The target is the CRISPR-associated endoribonuclease Cas2 from Bacillota.

Target sequence: MSYRFMRILVMFDMPTFTLQDKKEYRLFRKYLISHGYLMMQRSIYIKLVLNQTNAAAAMKGLEKHKPNTGIVQVLTITEKQFSRMELLVGSVTSEVVDTTERMIIL

Starting nanobody, numbered sequentially along its chain: EVQLVESGGGLVQPGGSLTLSCAASGSSIIGKSLAWYRQAPGKKRELVAGILPSGRTYYADSVKGRFTISRDNAKNSVYLQMNSLRAEDTAVYYCAVPPPDVDLDDHWGQGTLVTVSS

A model of the two together, with the target as the first chain:
């Protein structure tokens, strides 16, 4: 089996009007972080997986731990598709040098 | 910092209608969630209605079908249309901006009194 790296994008819009809403939000965020998702932007999380088997397992975990309210959307793309993402605003130099320990250039 | 001012409260007969308004200043409501809460004497404050930036709405079961939340981003305002009012709707109504960071406190208006009585 050849490796075909994929990215799983989780995008959500969850209400935070009640204490129960806030609890559901925190539980889902905690689930994502503890299962290898990184916050790419507010309410957008991304996970690198090694192949389709790992992607399918990740999707099963998301289905089992999904919140009861709001909207959660999941998109699985190849690493090649992800690498074509355009950064229209922000520093290209900081992104090229370090993707996990960003330096702020002033 | 956003500042919220509620208006439109008053005395109304059972079965009547009333429209509450909340004017925001100091910051735009674009991209923010907005909500109406109410507090009756001696009771905890409860959610009445909420609206997400997407326009998706949420209602307490006690007001579903009778109340409608709406927003006007151009006027930096949010509204609560209240129809078929009942005595149990008597409360001080508050406009609020729940922050996207669930660990931060909500921003609240000063409230407007709605009394439903014969």
């Amino acid at each position: 089996m050849s490796y075909r790296f994929m990215r799983i994008l989780v995008m959500f819009d969850m209400p935070t009007f009640t204490l129960q809403d806030k609890k559901e939000y925190r539980l889902f965020r905690k689930y994502l972080i503890s299962h290898g998702y990184l916050m790419m932007q507010r309410s957008i999380y991304i996970k690198l997986v090694l192949n389709q088997t790992n992607a399918a397992a990740a999707m099963k975990g998301l289905e089992k731990h999904k919140p009861n309210t709001g909207i959660v959307q999941v998109l699985t793309i190849t690493e090649k598709q992800f690498s074509r993402m355009e950064l229209l605003v922000g520093s290209v130099t900081s992104e090229v040098v370090d993707t996990t320990e960003r330096m702020i250039i002033l | 910092e956003v500042q919220l001012v509620e208006s439109g409260g008053g005395l109304v007969q059972p079965g009547g209608s009333l429209t509450l308004s909340c004017a925001a200043s100091g910051s735009s409501i674009i991209g923010k969630s907005l909500a109406w809460y109410r507090q009756a004497p001696g009771k905890k404050r409860e959610l009445v209605a909420g609206i997400l930036p997407s326009g998706r709405t949420y209602y307490a079961d006690s007001v579903k079908g009778r109340f409608t939340i709406s927003r006007d981003n151009a006027k930096n305002s949010v509204y609560l249309q209240m129809n078929s009012l009942r005595a149990e709707d008597t409360a001080v109504y508050y406009c609020a901006v729940p922050p996207p960071d669930v660990d931060l406190d909500d921003h609240w208006g000063q409230g407007t009194l709605v009394t439903v009585s014969s």

Every structure and outcome here is a model's prediction, and none is a laboratory measurement.

Trial 1. What does S33L+A35L+S54H do to the starting nanobody, the first working design?

Result: Predicted binding is reduced. Binder Ser33 and Ala35 in CDR1 originally rest against target Phe17, while Ser54 in CDR2 hydrogen-bonds to target Asp13. The model cannot place the variant reliably. Two leucines may crowd Phe17, and histidine may forfeit the hydrogen bond.

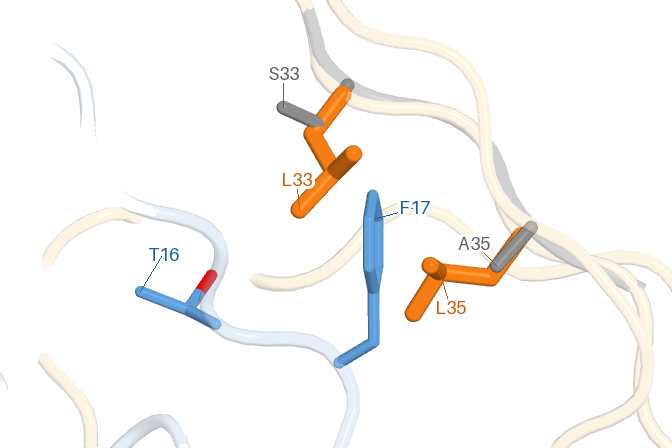
S33L+A35L overlaid on the earlier pose near target Thr16 and Phe17, with old side chains gray, new ones orange and target residues blue. These views use one predicted model apiece and draw its polar contacts as dashes; some don't hold up in repeat predictions, and the text doesn't count them.

Trial 2. How does G50N+L52Q, in CDR2, fare?

Result: It comes out behind in the prediction. Binder Leu52 lies against target Pro15 and Phe17, and Gly50 grazes the same phenylalanine. No dependable pose emerges with the two amides, perhaps because polar groups suit this nonpolar patch poorly.

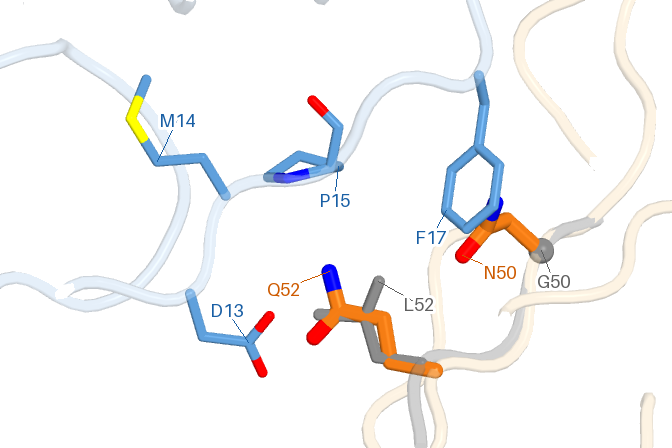
G50N+L52Q overlaid on the earlier pose near target Pro15 and Phe17.

Trial 3. What follows from L34W+G50R?

Result: The pair is expected to hurt. Binder Leu34 and Gly50 only brush target Phe17, and with much larger replacements the binding geometry is uncertain. There may be too little room for either.

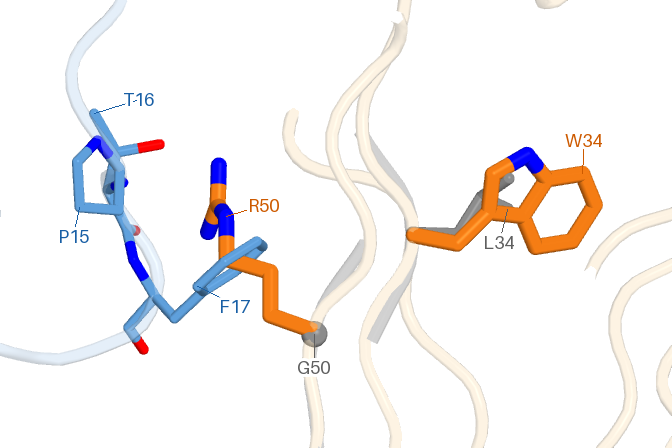
L34W+G50R overlaid on the earlier pose near target Pro15, Thr16 and Phe17.

Trial 4. How does G50L+Y58M compare with the working design?

Result: It is a poorer predicted binder. Binder Tyr58 in CDR2 covers target Pro15 and Phe17 beforehand, but the variant has no clear placement. Leucine could overfill the space at position 50, or methionine could fit less well than tyrosine.

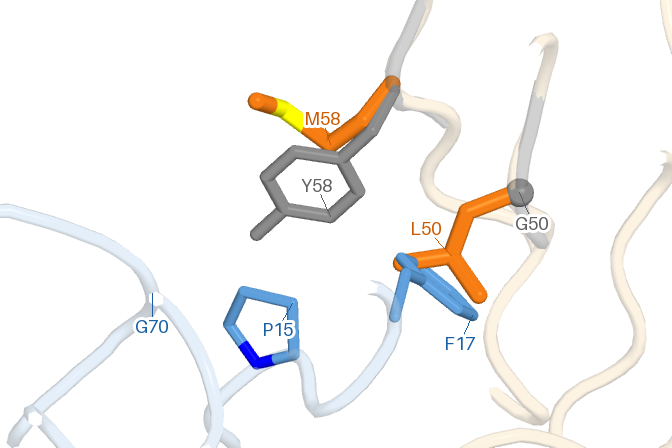
G50L+Y58M overlaid on the earlier pose near target Pro15, Phe17 and Gly70.

Trial 5. What happens with S33E+I51L+Y58W?

Result: The variant is less likely to bind, by the model. All three original binder residues border target Phe17, Ile51 only marginally, and the new contacts are unresolved. A charge beside that ring may be costly, as may tryptophan's bulk.

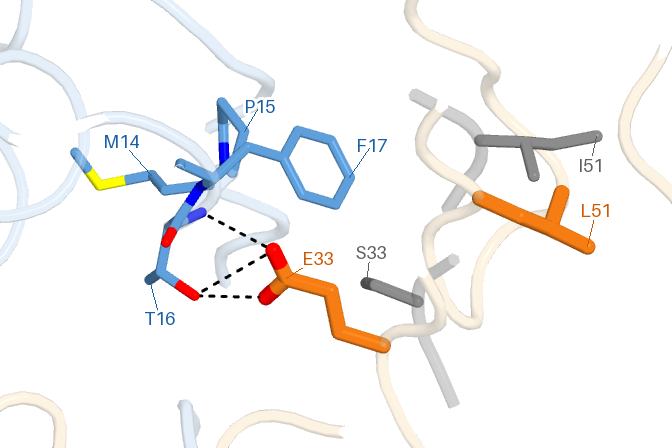
S33E+I51L with target Met14 through Phe17.

Trial 6. What is the effect of L52H+Y58I+V102T?

Result: Predicted binding is reduced. Besides changing two neighbors of target Phe17, the trial replaces binder Val102 in CDR3, which nestles among target Thr16, Lys22, Tyr25 and Arg26. Threonine has a similar shape but adds a hydroxyl. Extra polarity at positions 52 and 102 is a possible cause, though no trustworthy pose confirms it.

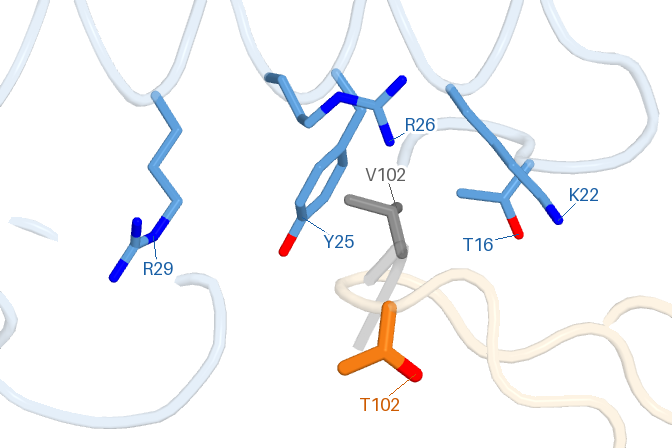
V102T with target Thr16, Lys22, Tyr25 and Arg26.

Trial 7. How does L52M+G55L, in CDR2, fare?

Result: It comes out ahead in the prediction and becomes the working design. Binder Met52 keeps leucine's contacts with target Pro15 and Phe17 and also reaches Asp13. Binder position 55 makes no lasting contact before or after. Methionine's longer, flexible chain plausibly explains the gain, although neither mutation is tested alone.

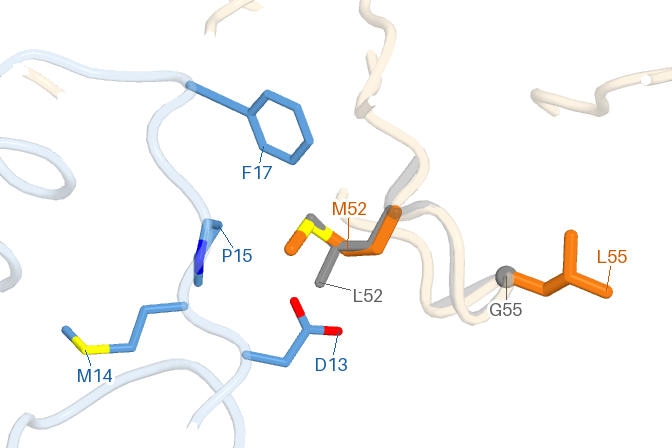
L52M+G55L with target Asp13, Met14, Pro15 and Phe17.

Trial 8. What does I51V+Y58W do?

Result: It is a much poorer predicted binder. Binder Tyr58 leans on target Pro15 and Phe17, while Ile51 hardly reaches Phe17; the variant cannot be positioned with confidence. As in trial 5, tryptophan may be too large, but both trials also alter position 51.

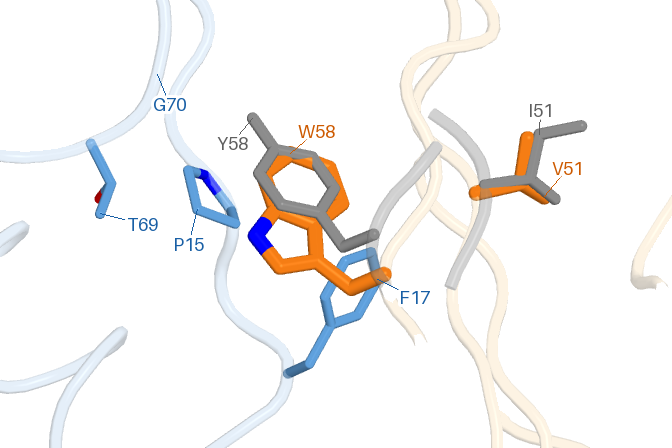
I51V+Y58W with target Pro15, Phe17, Thr69 and Gly70.

Trial 9. Where does R56L+P99L+D106Y land?

Result: It comes out behind in the prediction. Binder Arg56's contact with target Ile71 disappears, as does Asp106's salt bridge to target Lys22. Binder Pro99 only skims target Thr16, whereas Leu99 forms a backbone hydrogen bond to Lys22. Elsewhere in CDR3, Pro98 gains a backbone hydrogen bond to target Thr16, Pro100 trades target Arg42 for Thr16 and Tyr25, and Val102 loses those two. The gains apparently do not repay the losses.

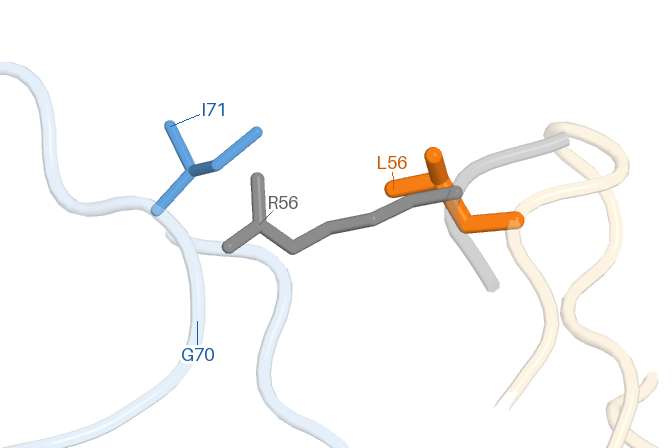
R56L with target Gly70 and Ile71.

Trial 10. What comes of M52W+D101Y?

Result: Predicted binding is sharply reduced. Binder Met52 fits against target Asp13, Pro15 and Phe17, while Asp101 sits just within reach of target Arg29. The model finds no convincing arrangement afterward. A rigid indole may not fit where methionine does, though the tyrosine could also contribute.

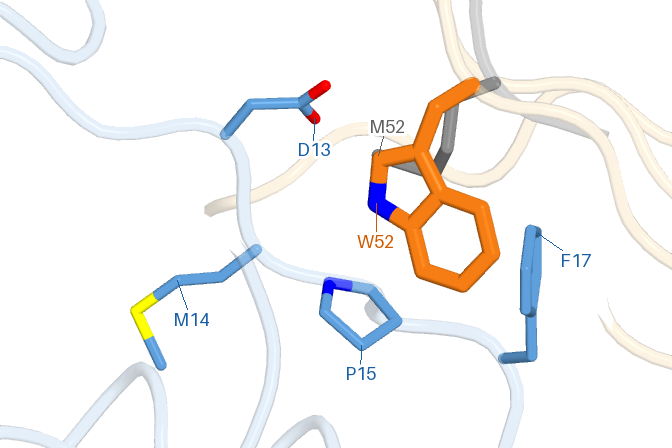
M52W with target Asp13, Met14, Pro15 and Phe17.

Trial 11. How does M52L+P98I+L104A compare?

Result: It is a far better predicted binder and becomes the working design. Binder Leu52 retains target Pro15 and Phe17 but gives up Asp13. In CDR3, Ile98 meets target Phe17 as proline did, and position 104 has no consistent contact either way. These contacts do not explain so large a gain. Isoleucine may cover the ring better, or the loop may settle differently.

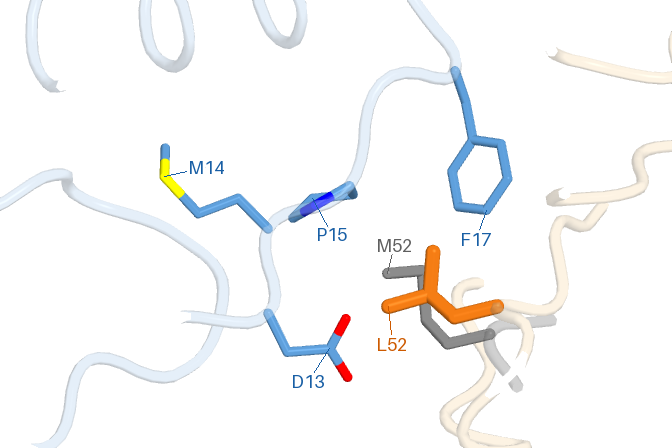
M52L with target Asp13, Met14, Pro15 and Phe17.

Trial 12. What happens with S33D+G50S+V102L?

Result: The set is expected to hurt greatly. Binder Ser33 and Gly50 adjoin target Phe17, and Val102 sits against the target helix, its backbone hydrogen-bonded to Arg26. With no reliable pose for the variant, charge near Phe17 and crowding at the helix remain only candidate explanations.

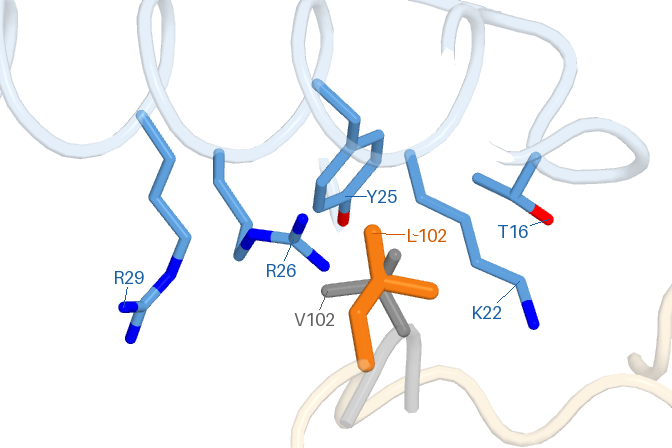
V102L with target Thr16, Lys22, Tyr25 and Arg26.

Trial 13. What is the effect of R56A+D103P?

Result: By the model, the variant is far less likely to bind. Binder Asp103 forms salt bridges with target Arg26 and Arg29, and binder Arg56 touches target Ile71. The new geometry is uncertain, but proline cannot supply the negative charge and may distort CDR3, while alanine has little reach.

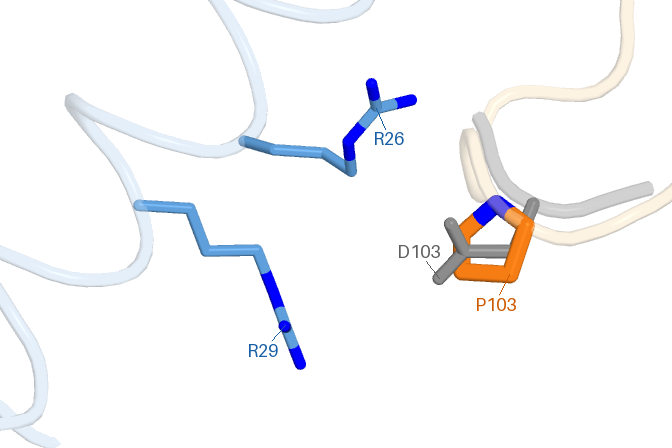
D103P with target Arg26 and Arg29.

Trial 14. What follows from L34N+A35G+R56L?

Result: Predicted binding is reduced. Binder Leu56 keeps the contact with target Ile71, and position 34 still grazes target Phe17, but Gly35 and Ser33 lose hold of that ring. Binder Leu52 gains target Met14, and new hydrogen bonds link Ser54's backbone to target Asp13 and Tyr58 to target Gly70's backbone. Replacing Leu34, which usually faces a nanobody's core, may cost more than these additions return.

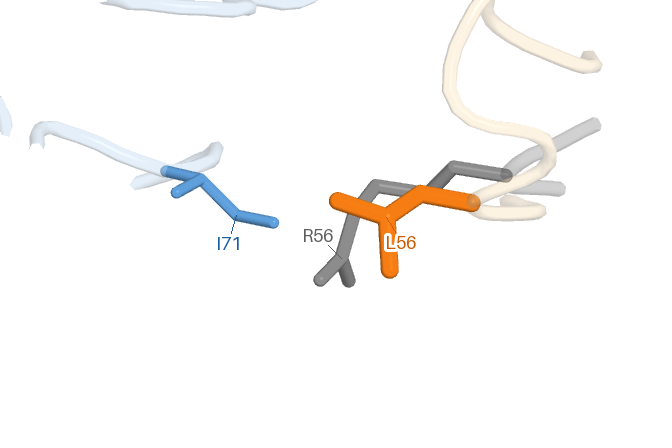
R56L with target Ile71.

Trial 15. How does R56V+P100Y+D106G fare?

Result: It comes out far behind in the prediction. Binder Tyr100 preserves proline's contact with target Arg42, and Tyr58 gains a hydrogen bond to target Gly70's backbone. However, binder Val56 scarcely reaches target Ile71, and Gly106 drops the salt bridge to target Lys22. Trial 9 shares these two losses, suggesting that at least one matters.

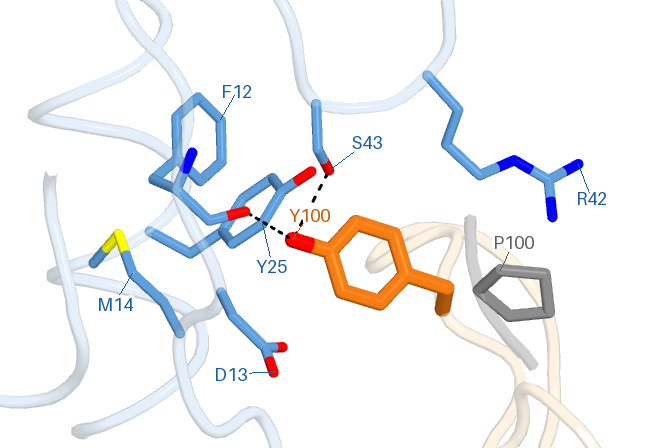
P100Y with target Met14, Tyr25 and Arg42.

Trial 16. What does G31D+L52M+Y58R do?

Result: Predicted binding is improved, and all three mutations are kept. Binder Met52 adds target Asp13 and Met14 to leucine's contacts. Binder Arg58 gives up target Pro15, stays against Phe17 and forms a salt bridge with Asp21, while binder Arg56 gains one with target Asp13. Position 31 remains without a stable contact. The new charge pairs and broader packing may outweigh what is lost: binder Ser33 and Ala35 leave target Phe17, and Val102 leaves target Thr16.

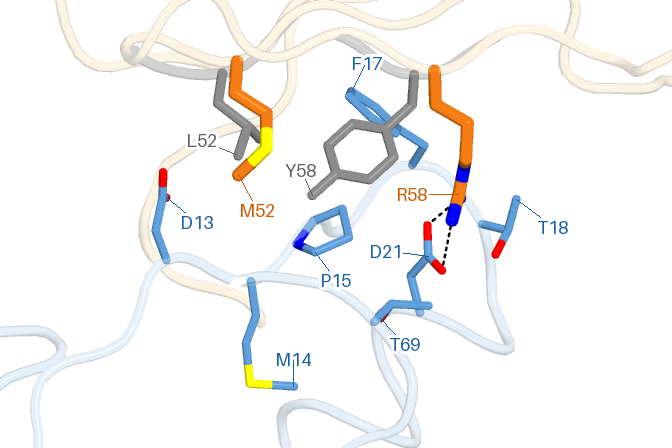
L52M+Y58R with target Asp13, Met14, Pro15, Phe17 and Asp21.

The best design overall carries G31D+L52M+G55L+Y58R+P98I+L104A. It is a far better predicted binder than the start, with a confidently modelled interface.

Final sequence: EVQLVESGGGLVQPGGSLTLSCAASGSSIIDKSLAWYRQAPGKKRELVAGIMPSLRTRYADSVKGRFTISRDNAKNSVYLQMNSLRAEDTAVYYCAVIPPDVDADDHWGQGTLVTVSS

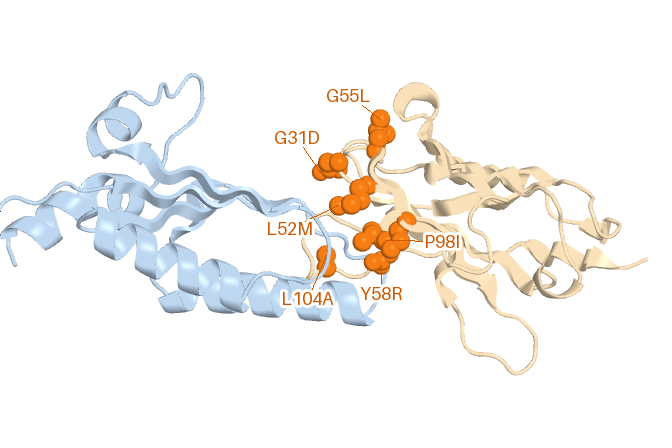
The whole final complex, with the target pale blue, the binder pale orange and side chains that differ from the start as orange spheres.

The predictions favor a binder that surrounds target Phe17 and its loop with medium-sized nonpolar side chains: Leu47, Ile98, and methionine or leucine at 52. Binder Tyr37 adds a hydrogen bond to that loop's backbone. Compact Val102 meets the target helix, and Pro100 rests on target Arg42.

They also favor complementary charges. Binder Arg56 and Arg58 pair with target Asp13 and Asp21, with Ser54 also hydrogen-bonding to Asp13. Binder Asp103 pairs with target Arg26 and Arg29, and Asp106 with target Lys22.

The changes to avoid appear to be removing those two binder aspartates, enlarging Gly50, placing an acid at 33, or putting tryptophan at 52 or 58. Each is tested only alongside other mutations, so its individual cost remains an inference.